# Shaping a minibinder against a Gluconobacter RelE/ParE toxin

The target is a RelE/ParE family toxin from a type II toxin-antitoxin system in Gluconobacter: MSKLQTVVELPEFIKRVRALMSDDDRMALINMLAAMPDAGISLGGGLRKVRFSREGGGKRGGYRTLYVFGGRQMPLFLLTVFAKNYK

The starting design is a 92-residue minibinder: KITLKSLQEFIRLLTKIADENPDEDEEEEDKKFEKLAKKWPGEASFLASQYKKHGKLKGLGKNIQKFKDEDGKEEEMELEVIALNPDLFKNQ

Modelled complex:
């Protein structure tokens, strides 16, 4: 049986997520990472990036979260978050 | 030397890359992240080490995590614990 992944928000992530995302979107992002901590891409050194889309409908951008994940024996650390409209 | 300050600078630089050029192609941006992460590979390990040595997460919600750098200076950081692996709390 897999154990739940502990997810921890660091201060820069807390500041930015409060400015960028609704509480519902924040919790959806965190629940996704708790269930699938390797969902993002690896950027090296334990640093990872995951894409998270806003709820559907209308014009929207996506969010990107930078986080550290080194295995389920340690917490997943959310470092920062930003909104982008990539081409 | 890996310290709390160097971790904070790493996060600041990551955020600067993200914010500085909003029209940049995502693949090119990711290359910048990768170069920074390669330059700072110990920062991810620093977080894991600090958790093992000093982290005493109390449970869900807001926690105050102490960080001790290599010079012995203690700093505190507010963390938000959202999901749990119960085994992480056996050492608290």
């Amino acid at each position: 049986m897999s154990k739940l992944q502990t997810v921890v928000e660091l201060p820069e992530f807390i500041k930015r997520v409060r400015a960028l995302m609704s509480d519902d979107d924040r919790m959806a992002l965190i629940n996704m990472l708790a269930a699938m901590p390797d969902a993002g891409i690896s950027l090296g050194g334990g640093l990872r990036k995951v894409r998270f889309s806003r709820e559907g409908g209308g014009k929207r951008g996506g969010y990107r979260t930078l986080y550290v994940f080194g295995g389920r024996q340690m917490p997943l650390f959310l470092l920062t978050v930003f909104a982008k409209n990539y081409k | 030397k890996i310290t709390l300050k160097s971790l904070q600078e790493f996060i600041r630089l990551l955020t600067k890359i993200a914010d500085e050029n909003p029209d940049e192609d995502e693949e090119e941006e990711d290359k910048k992240f990768e170069k920074l992460a390669k330059k700072w590979p110990g920062e991810a390990s620093f977080l894991a080490s600090q958790y093992k040595k000093h982290g005493k997460l109390k449970g869900l919600g807001k926690n105050i995590q102490k960080f001790k750098d290599e010079d012995g200076k203690e700093e505190e950081m507010e963390l938000e614990v959202i999901a749990l692996n119960p085994d992480l709390f056996k050492n608290q």

The site has two main parts. The binder's first three helices cover a largely hydrophobic face that includes target Leu43, Leu66, Val68, Phe77 and Phe82, with basic residues along its edge. The binder's strand 2 pairs with the target strand running from Val7 to Glu9.

All structures and outcomes here are computed, so each ranking reflects a prediction rather than an experiment. Each candidate is built from, and compared with, the baseline, meaning the best design so far.

## 1. p.Ala48Leu

Binder Ala48, in helix 3, rests against target Met74. With leucine there, the candidate ranks better and becomes the baseline. Leu48 keeps that contact and also reaches target Val68, Gly70 and Phe77, probably filling hydrophobic space that a methyl group leaves empty.

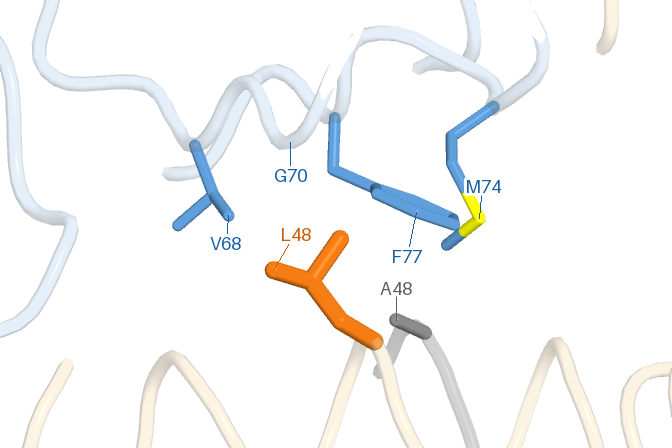
The p.Ala48Leu mutation, with the old side chain gray, the new one orange, and target Val68, Gly70, Met74 and Phe77 blue. The close-ups each come from a single predicted structure, whose polar contacts are dashed; some don't hold up in repeat predictions, and the text doesn't count them.

## 2. p.Leu79Glu

On strand 2, binder Leu79 lies against target Val8 and Leu10. The glutamate version is predicted to bind more weakly and is dropped. Glu79 finds no lasting partner, the binder shifts, and its Ala83 loses backbone pairing with target Val7. A charge on this nonpolar patch seems to unsettle the strand.

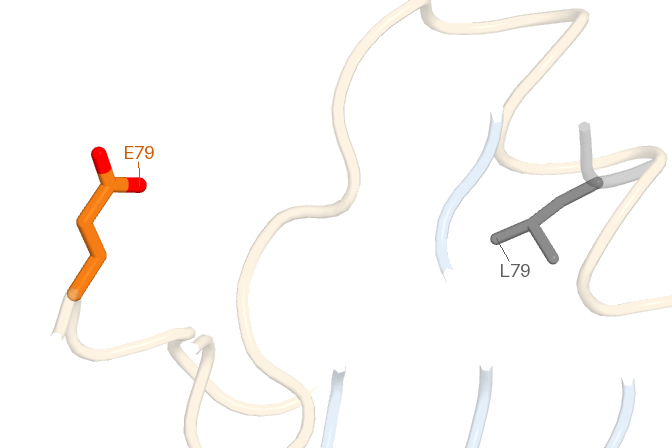
The p.Leu79Glu mutation, with the old binder overlaid on the new pose and no target residue near enough to draw.

## 3. p.Ala44Gln/p.Lys52Tyr

In helix 3, binder Ala44 touches target Gly46, and binder Lys52 touches target Met74. Mutated together, they give a candidate that ranks worse. Tyr52 reaches target Phe77, but Gln44 holds no contact and binder Tyr51 loses target Met74 and Pro75. Disturbed packing may be the cost, and either mutation could cause it.

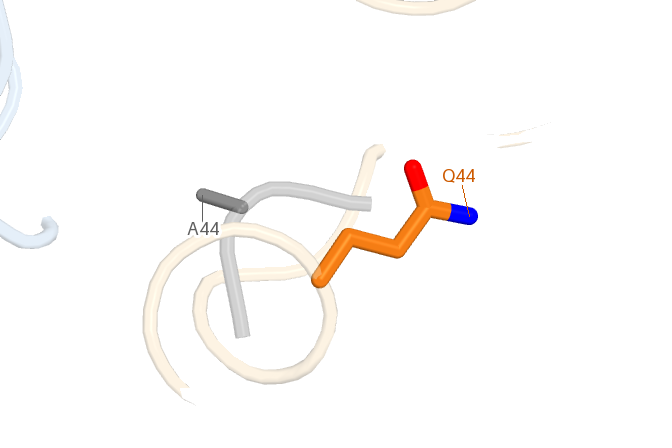
The p.Ala44Gln mutation, with the old binder overlaid on the new pose and no target residue in range.

## 4. p.Glu26Val

Binder Glu26, in helix 2, forms salt bridges with target Lys49 and Arg64. Valine leaves the ranking about level, so the baseline stands. Val26 only grazes those residues, which suggests the bridges add little, perhaps because water competes for the charges.

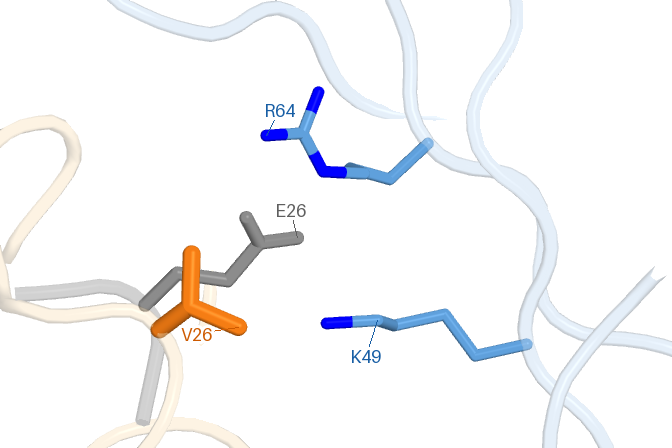
The p.Glu26Val mutation beside target Lys49 and Arg64.

## 5. p.Phe33Leu/p.Leu79Tyr

Binder Phe33, in helix 2, sits against target Leu43, Leu66 and Phe82, while binder Leu79 covers target Val8 and Leu10. This pair is predicted to bind more weakly. The pose moves, Leu33 keeps only target Leu43, and Tyr79 lands on target Asn31 and Ala34. The ring may fit leucine's spot poorly, though the two effects are not separated.

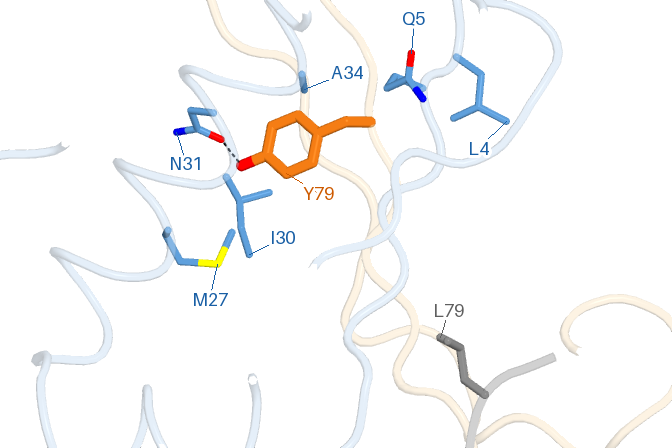
The p.Leu79Tyr mutation near target Met27, Ile30, Asn31 and Ala34, with the old binder overlaid on the new pose.

## 6. p.Ala18Trp/p.Met77Val

Binder Ala18, in helix 1, touches target Phe82 and makes a backbone hydrogen bond to target Lys84. On strand 2, binder Met77 meets target Leu10 and Pro11. The double mutant ranks far worse. Trp18 lies along target Phe82, Ala83 and Lys84 without that bond, and Val77 retains only target Pro11. Crowding at one site, lost reach at the other, or both could be responsible.

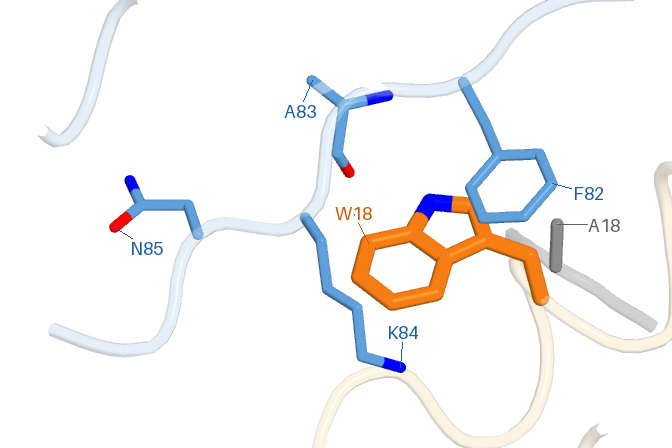
The p.Ala18Trp mutation with target Phe82, Ala83, Lys84 and Asn85.

## 7. p.Ala37Leu/p.Ala44Ile

Binder Ala37, in helix 2, just skims target Leu43, Gly44 and Leu47, and binder Ala44 touches target Gly46. With both enlarged, the design is predicted to bind more tightly and becomes the baseline. Leu37 now presses on all three neighbors, while Ile44 adds target Leu47 and Val68. Fuller hydrophobic packing is the likely reason, with the credit belonging to the pair.

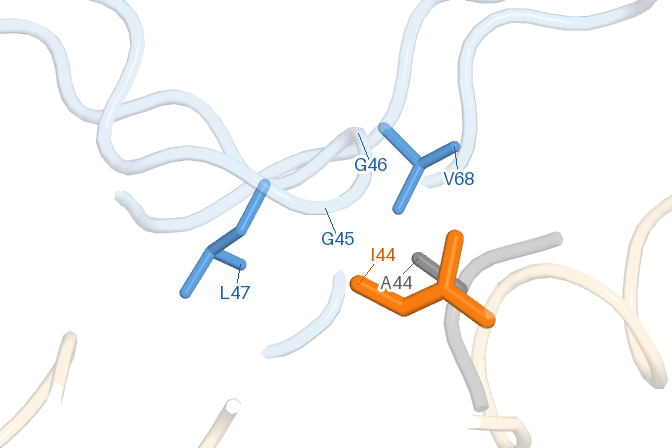
The p.Ala44Ile mutation with target Gly45, Gly46, Leu47 and Val68.

## 8. p.Glu26Arg

In this baseline, binder Glu26 pairs with target Lys49, Arg51 and Arg64. Reversing its charge makes little difference to the ranking, and glutamate stays. Arg26 sits among like charges, but binder Glu29 picks up a salt bridge to target Lys49, which may compensate.

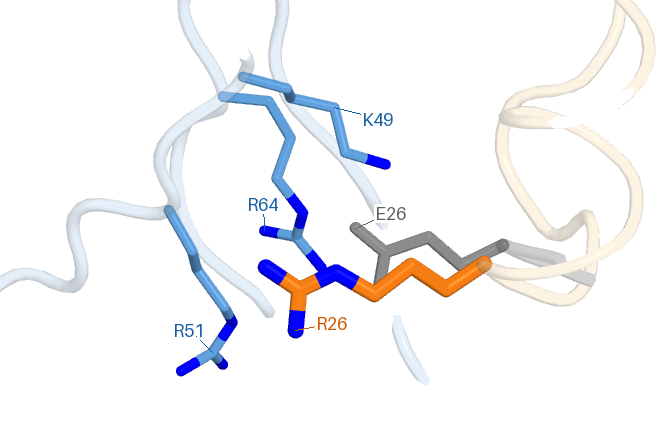
The p.Glu26Arg mutation among target Lys49, Arg51 and Arg64.

## 9. p.Ile82Ser

Binder Ile82, on strand 2, pairs its backbone with target Val7 and touches target Glu9, Met27 and Ile30. Serine ranks better and is carried forward. It keeps the pairing, gives up target Met27 and hydrogen-bonds to target Glu9 and Arg26. This partly polar spot may favor the hydroxyl, the smaller size, or both.

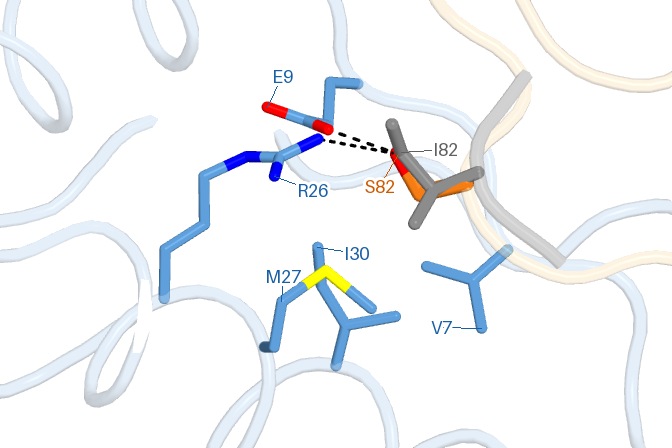
The p.Ile82Ser mutation with target Val7, Glu9, Arg26, Met27 and Ile30.

## 10. p.Leu47Asn

Binder Leu47, in helix 3, leans on target Phe77. With asparagine, the design is predicted to bind far more weakly. Asn47 makes no stable contact, and binder Tyr51 loses target Met74. A polar amide is probably a poor match for this oily surface.

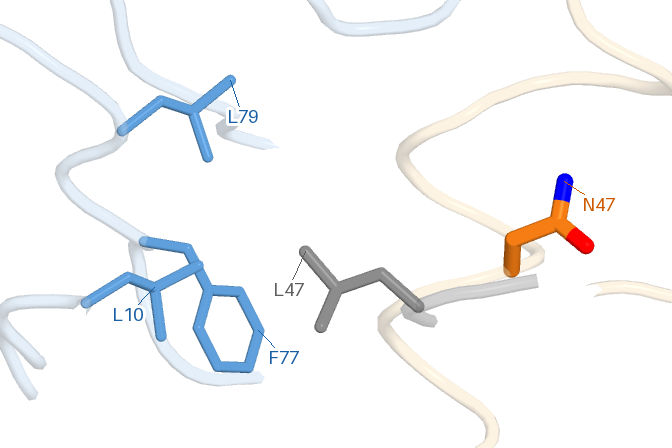
The p.Leu47Asn mutation near target Leu10, Phe77 and Leu79.

## 11. p.Val81Tyr

Binder Val81, on strand 2, only brushes target Thr6, Val7 and Val8. The tyrosine candidate ranks worse. Its ring does settle against target Thr6 and Val8, so the contacts do not explain the decline.

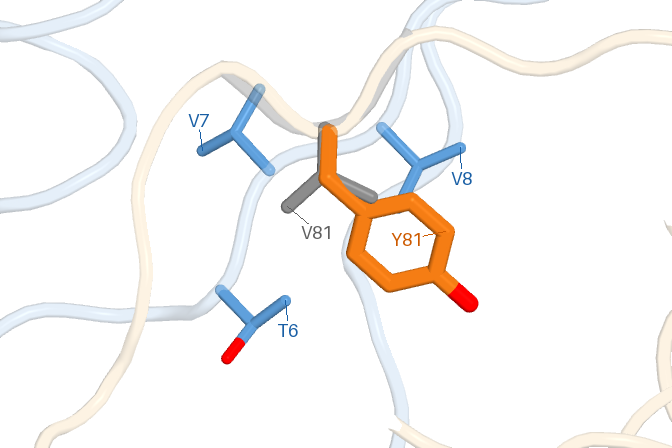
The p.Val81Tyr mutation alongside target Thr6, Val7 and Val8.

## 12. p.Leu48Met/p.Ala83Asp

Binder Leu48 contacts target Val68, Met74 and Phe77, while binder Ala83, on strand 2, touches target Val7 and pairs with its backbone. Changing both yields a design that ranks far worse. Met48 loses target Phe77, and Asp83 trades target Val7 for Leu4 and Thr6. Binder Ser82 also loses its bond to target Glu9. Thinner packing and rearranged strand pairing may both contribute.

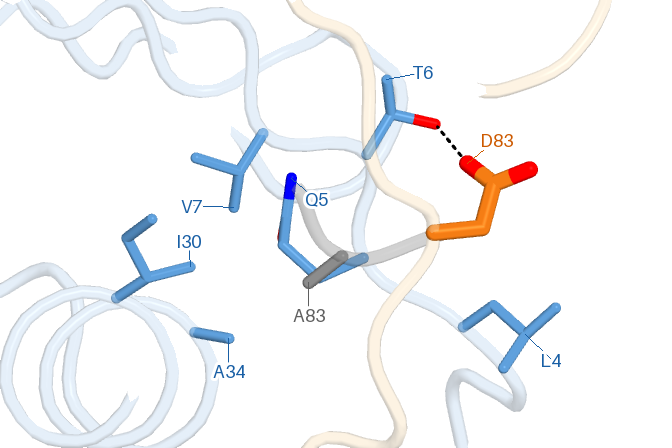
The p.Ala83Asp mutation with target Leu4 through Val7, Ile30 and Ala34.

## 13. p.Asp19Glu/p.Ser82Ala

Binder Asp19, in helix 1, forms a salt bridge with target Arg16, and binder Ser82 hydrogen-bonds to target Glu9 and Arg26. Predicted binding is about unchanged, and neither mutation is kept. Glu19 preserves the bridge, while Ala82 loses both side-chain bonds but retains backbone pairing. Unless Glu19 masks a loss, small size seems to matter more than the hydroxyl.

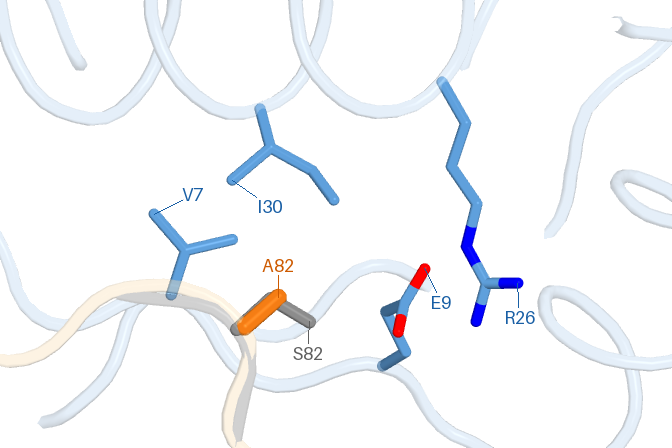
The p.Ser82Ala mutation with target Val7, Glu9, Arg26 and Ile30.

## 14. p.Glu76Lys

Binder Glu76, on strand 2, has no regular partner on the target. Lysine ranks about the same, leaving the baseline in place. It finds no partner either, which is probably why the charge reversal is tolerated.

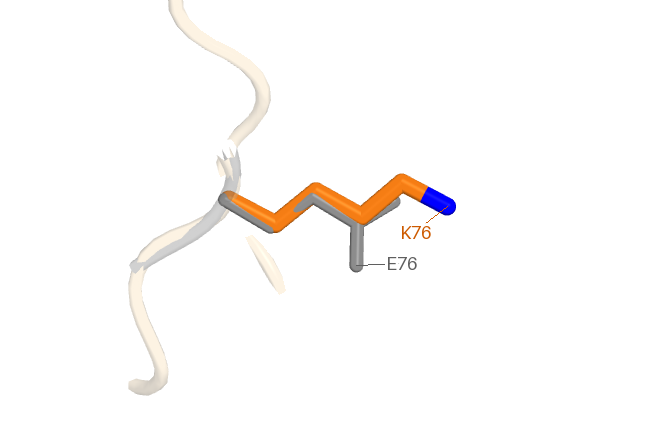
The p.Glu76Lys mutation, with no target residue close enough to show.

## 15. p.Leu47Arg

Here binder Leu47, which contacts target Phe77, becomes arginine. The candidate ranks far worse. Arg47 does not engage the target, and binder Ile44 and Leu48 lose target Leu47 and Met74, respectively. A long, charged side chain likely disrupts the hydrophobic cluster.

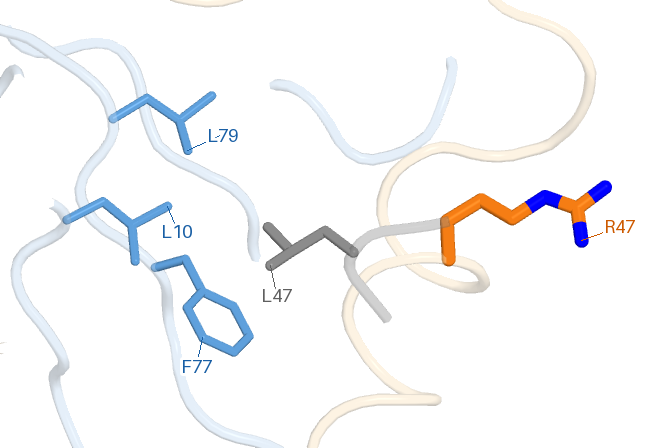
The p.Leu47Arg mutation near target Leu10, Phe77 and Leu79.

## 16. p.Leu47Tyr/p.Asp87Ile

Binder Leu47 rests on target Phe77, whereas binder Asp87, in helix 4, has no persistent contact in this baseline. The combination is predicted to bind much more weakly. Neither new residue holds onto the target. Given the asparagine and arginine results, losing leucine is the likelier cause, although Ile87 is not tested alone.

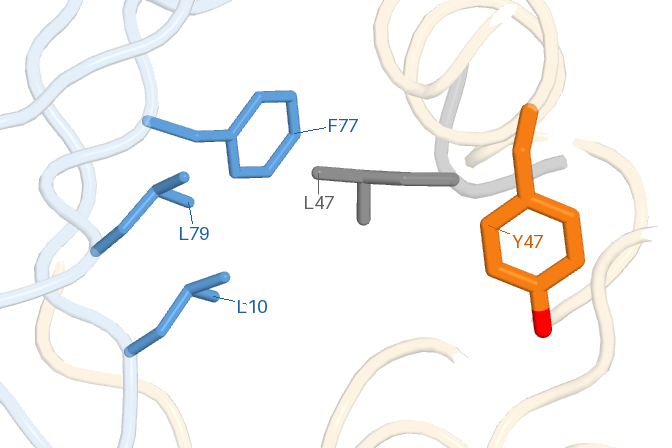
The p.Leu47Tyr mutation near target Leu10, Phe77 and Leu79.

## 17. p.Phe33Gln

The ring of binder Phe33 spans target Leu43, Leu66 and Phe82. With glutamine, the ranking hardly moves, and phenylalanine stays. Gln33 exchanges that packing for a hydrogen bond to target Lys49, possibly an even trade. This tolerance points toward p.Leu79Tyr as the larger problem in candidate 5.

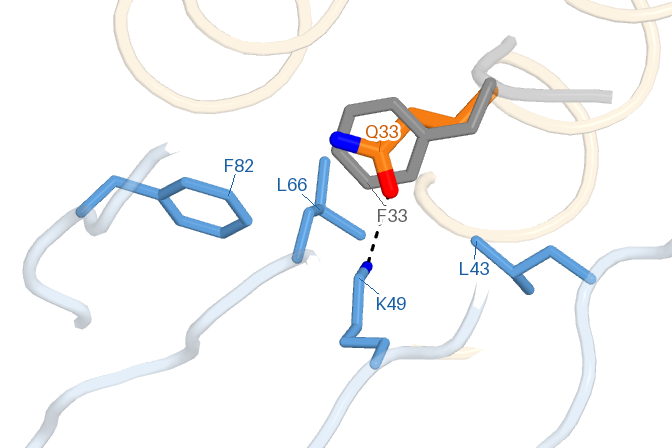
The p.Phe33Gln mutation with target Leu43, Lys49, Leu66 and Phe82.

## 18. p.Glu80Arg

Binder Glu80, on strand 2, pairs its backbone with target Glu9 and lies against target Glu9 and Ile14. Arginine ranks about level and is not adopted. It keeps those contacts and adds a salt bridge to target Glu9, but also approaches target Arg26, so attraction and repulsion may cancel.

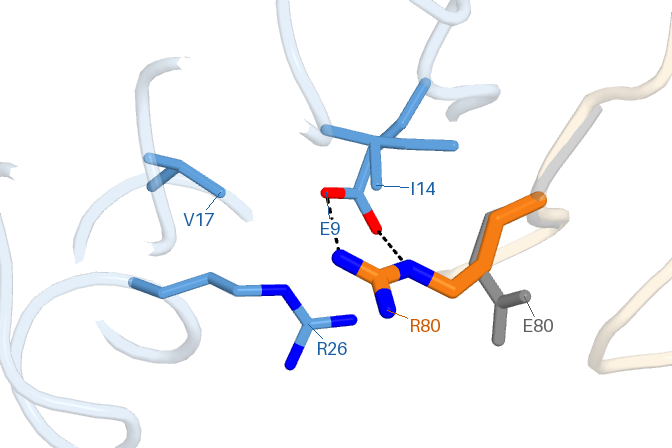
The p.Glu80Arg mutation with target Glu9, Ile14, Val17 and Arg26.

## 19. p.Pro22Ala

Binder Pro22, in the loop after helix 1, makes only glancing contact with target Lys84 and Asn85. Alanine is predicted to bind about as tightly, so proline remains. Ala22 forms a backbone hydrogen bond with target Asn85, and binder Asn21 and Glu24 bond to target Lys84. Greater loop flexibility might offset these gains.

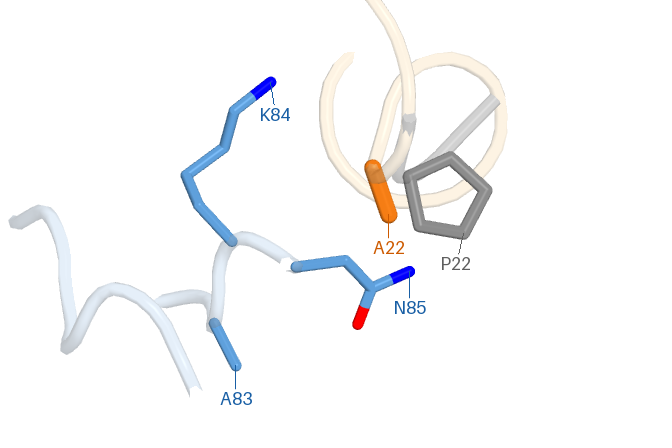
The p.Pro22Ala mutation beside target Ala83, Lys84 and Asn85.

## The resulting design

The best design overall is candidate 9, which carries p.Ala37Leu/p.Ala44Ile/p.Ala48Leu/p.Ile82Ser. It ranks far better than the start, and its interface is predicted with confidence.

Its sequence is: KITLKSLQEFIRLLTKIADENPDEDEEEEDKKFEKLLKKWPGEISFLLSQYKKHGKLKGLGKNIQKFKDEDGKEEEMELEVSALNPDLFKNQ

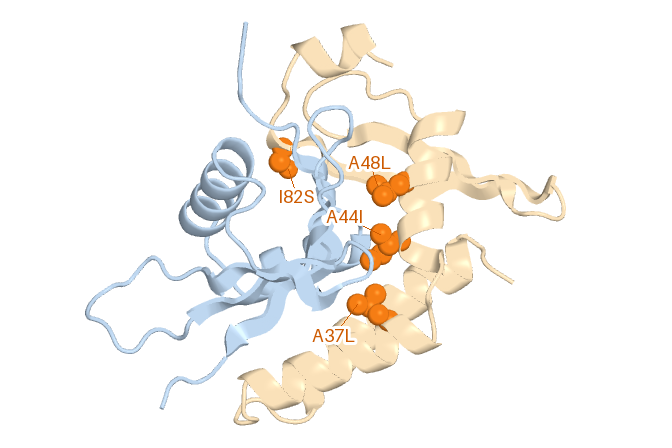
The whole final complex, with the target pale blue, the binder pale orange and the side chains that differ from the start as orange spheres.

## What this target wants from a binder

The predictions favor aliphatic side chains large enough to reach the target's hydrophobic face. Binder Leu48 covers target Val68, Met74 and Phe77, and binder Leu37 and Ile44, tested only together, fill in around target Leu47. Binder position 47 looks especially demanding, since every candidate that replaces its leucine ranks far worse.

They also favor an intact pairing between binder positions 80, 82 and 83 and target Val7 and Glu9. Along that binder strand, leucine suits position 79, and a small residue such as serine suits position 82. Glutamate at 79 and tyrosine at 81 are disfavored. Tyrosine at 79, aspartate at 83 and tryptophan at 18 in helix 1 also deserve caution, though each appears only alongside a second mutation.

Charge reversals at binder positions 26, 76 and 80 change little, as do glutamine at 33 and alanine at 22. For tighter predicted binding, the priorities are to fit the hydrophobic face closely, keep polar and charged groups away from binder positions 47 and 79, and preserve the strand pairing.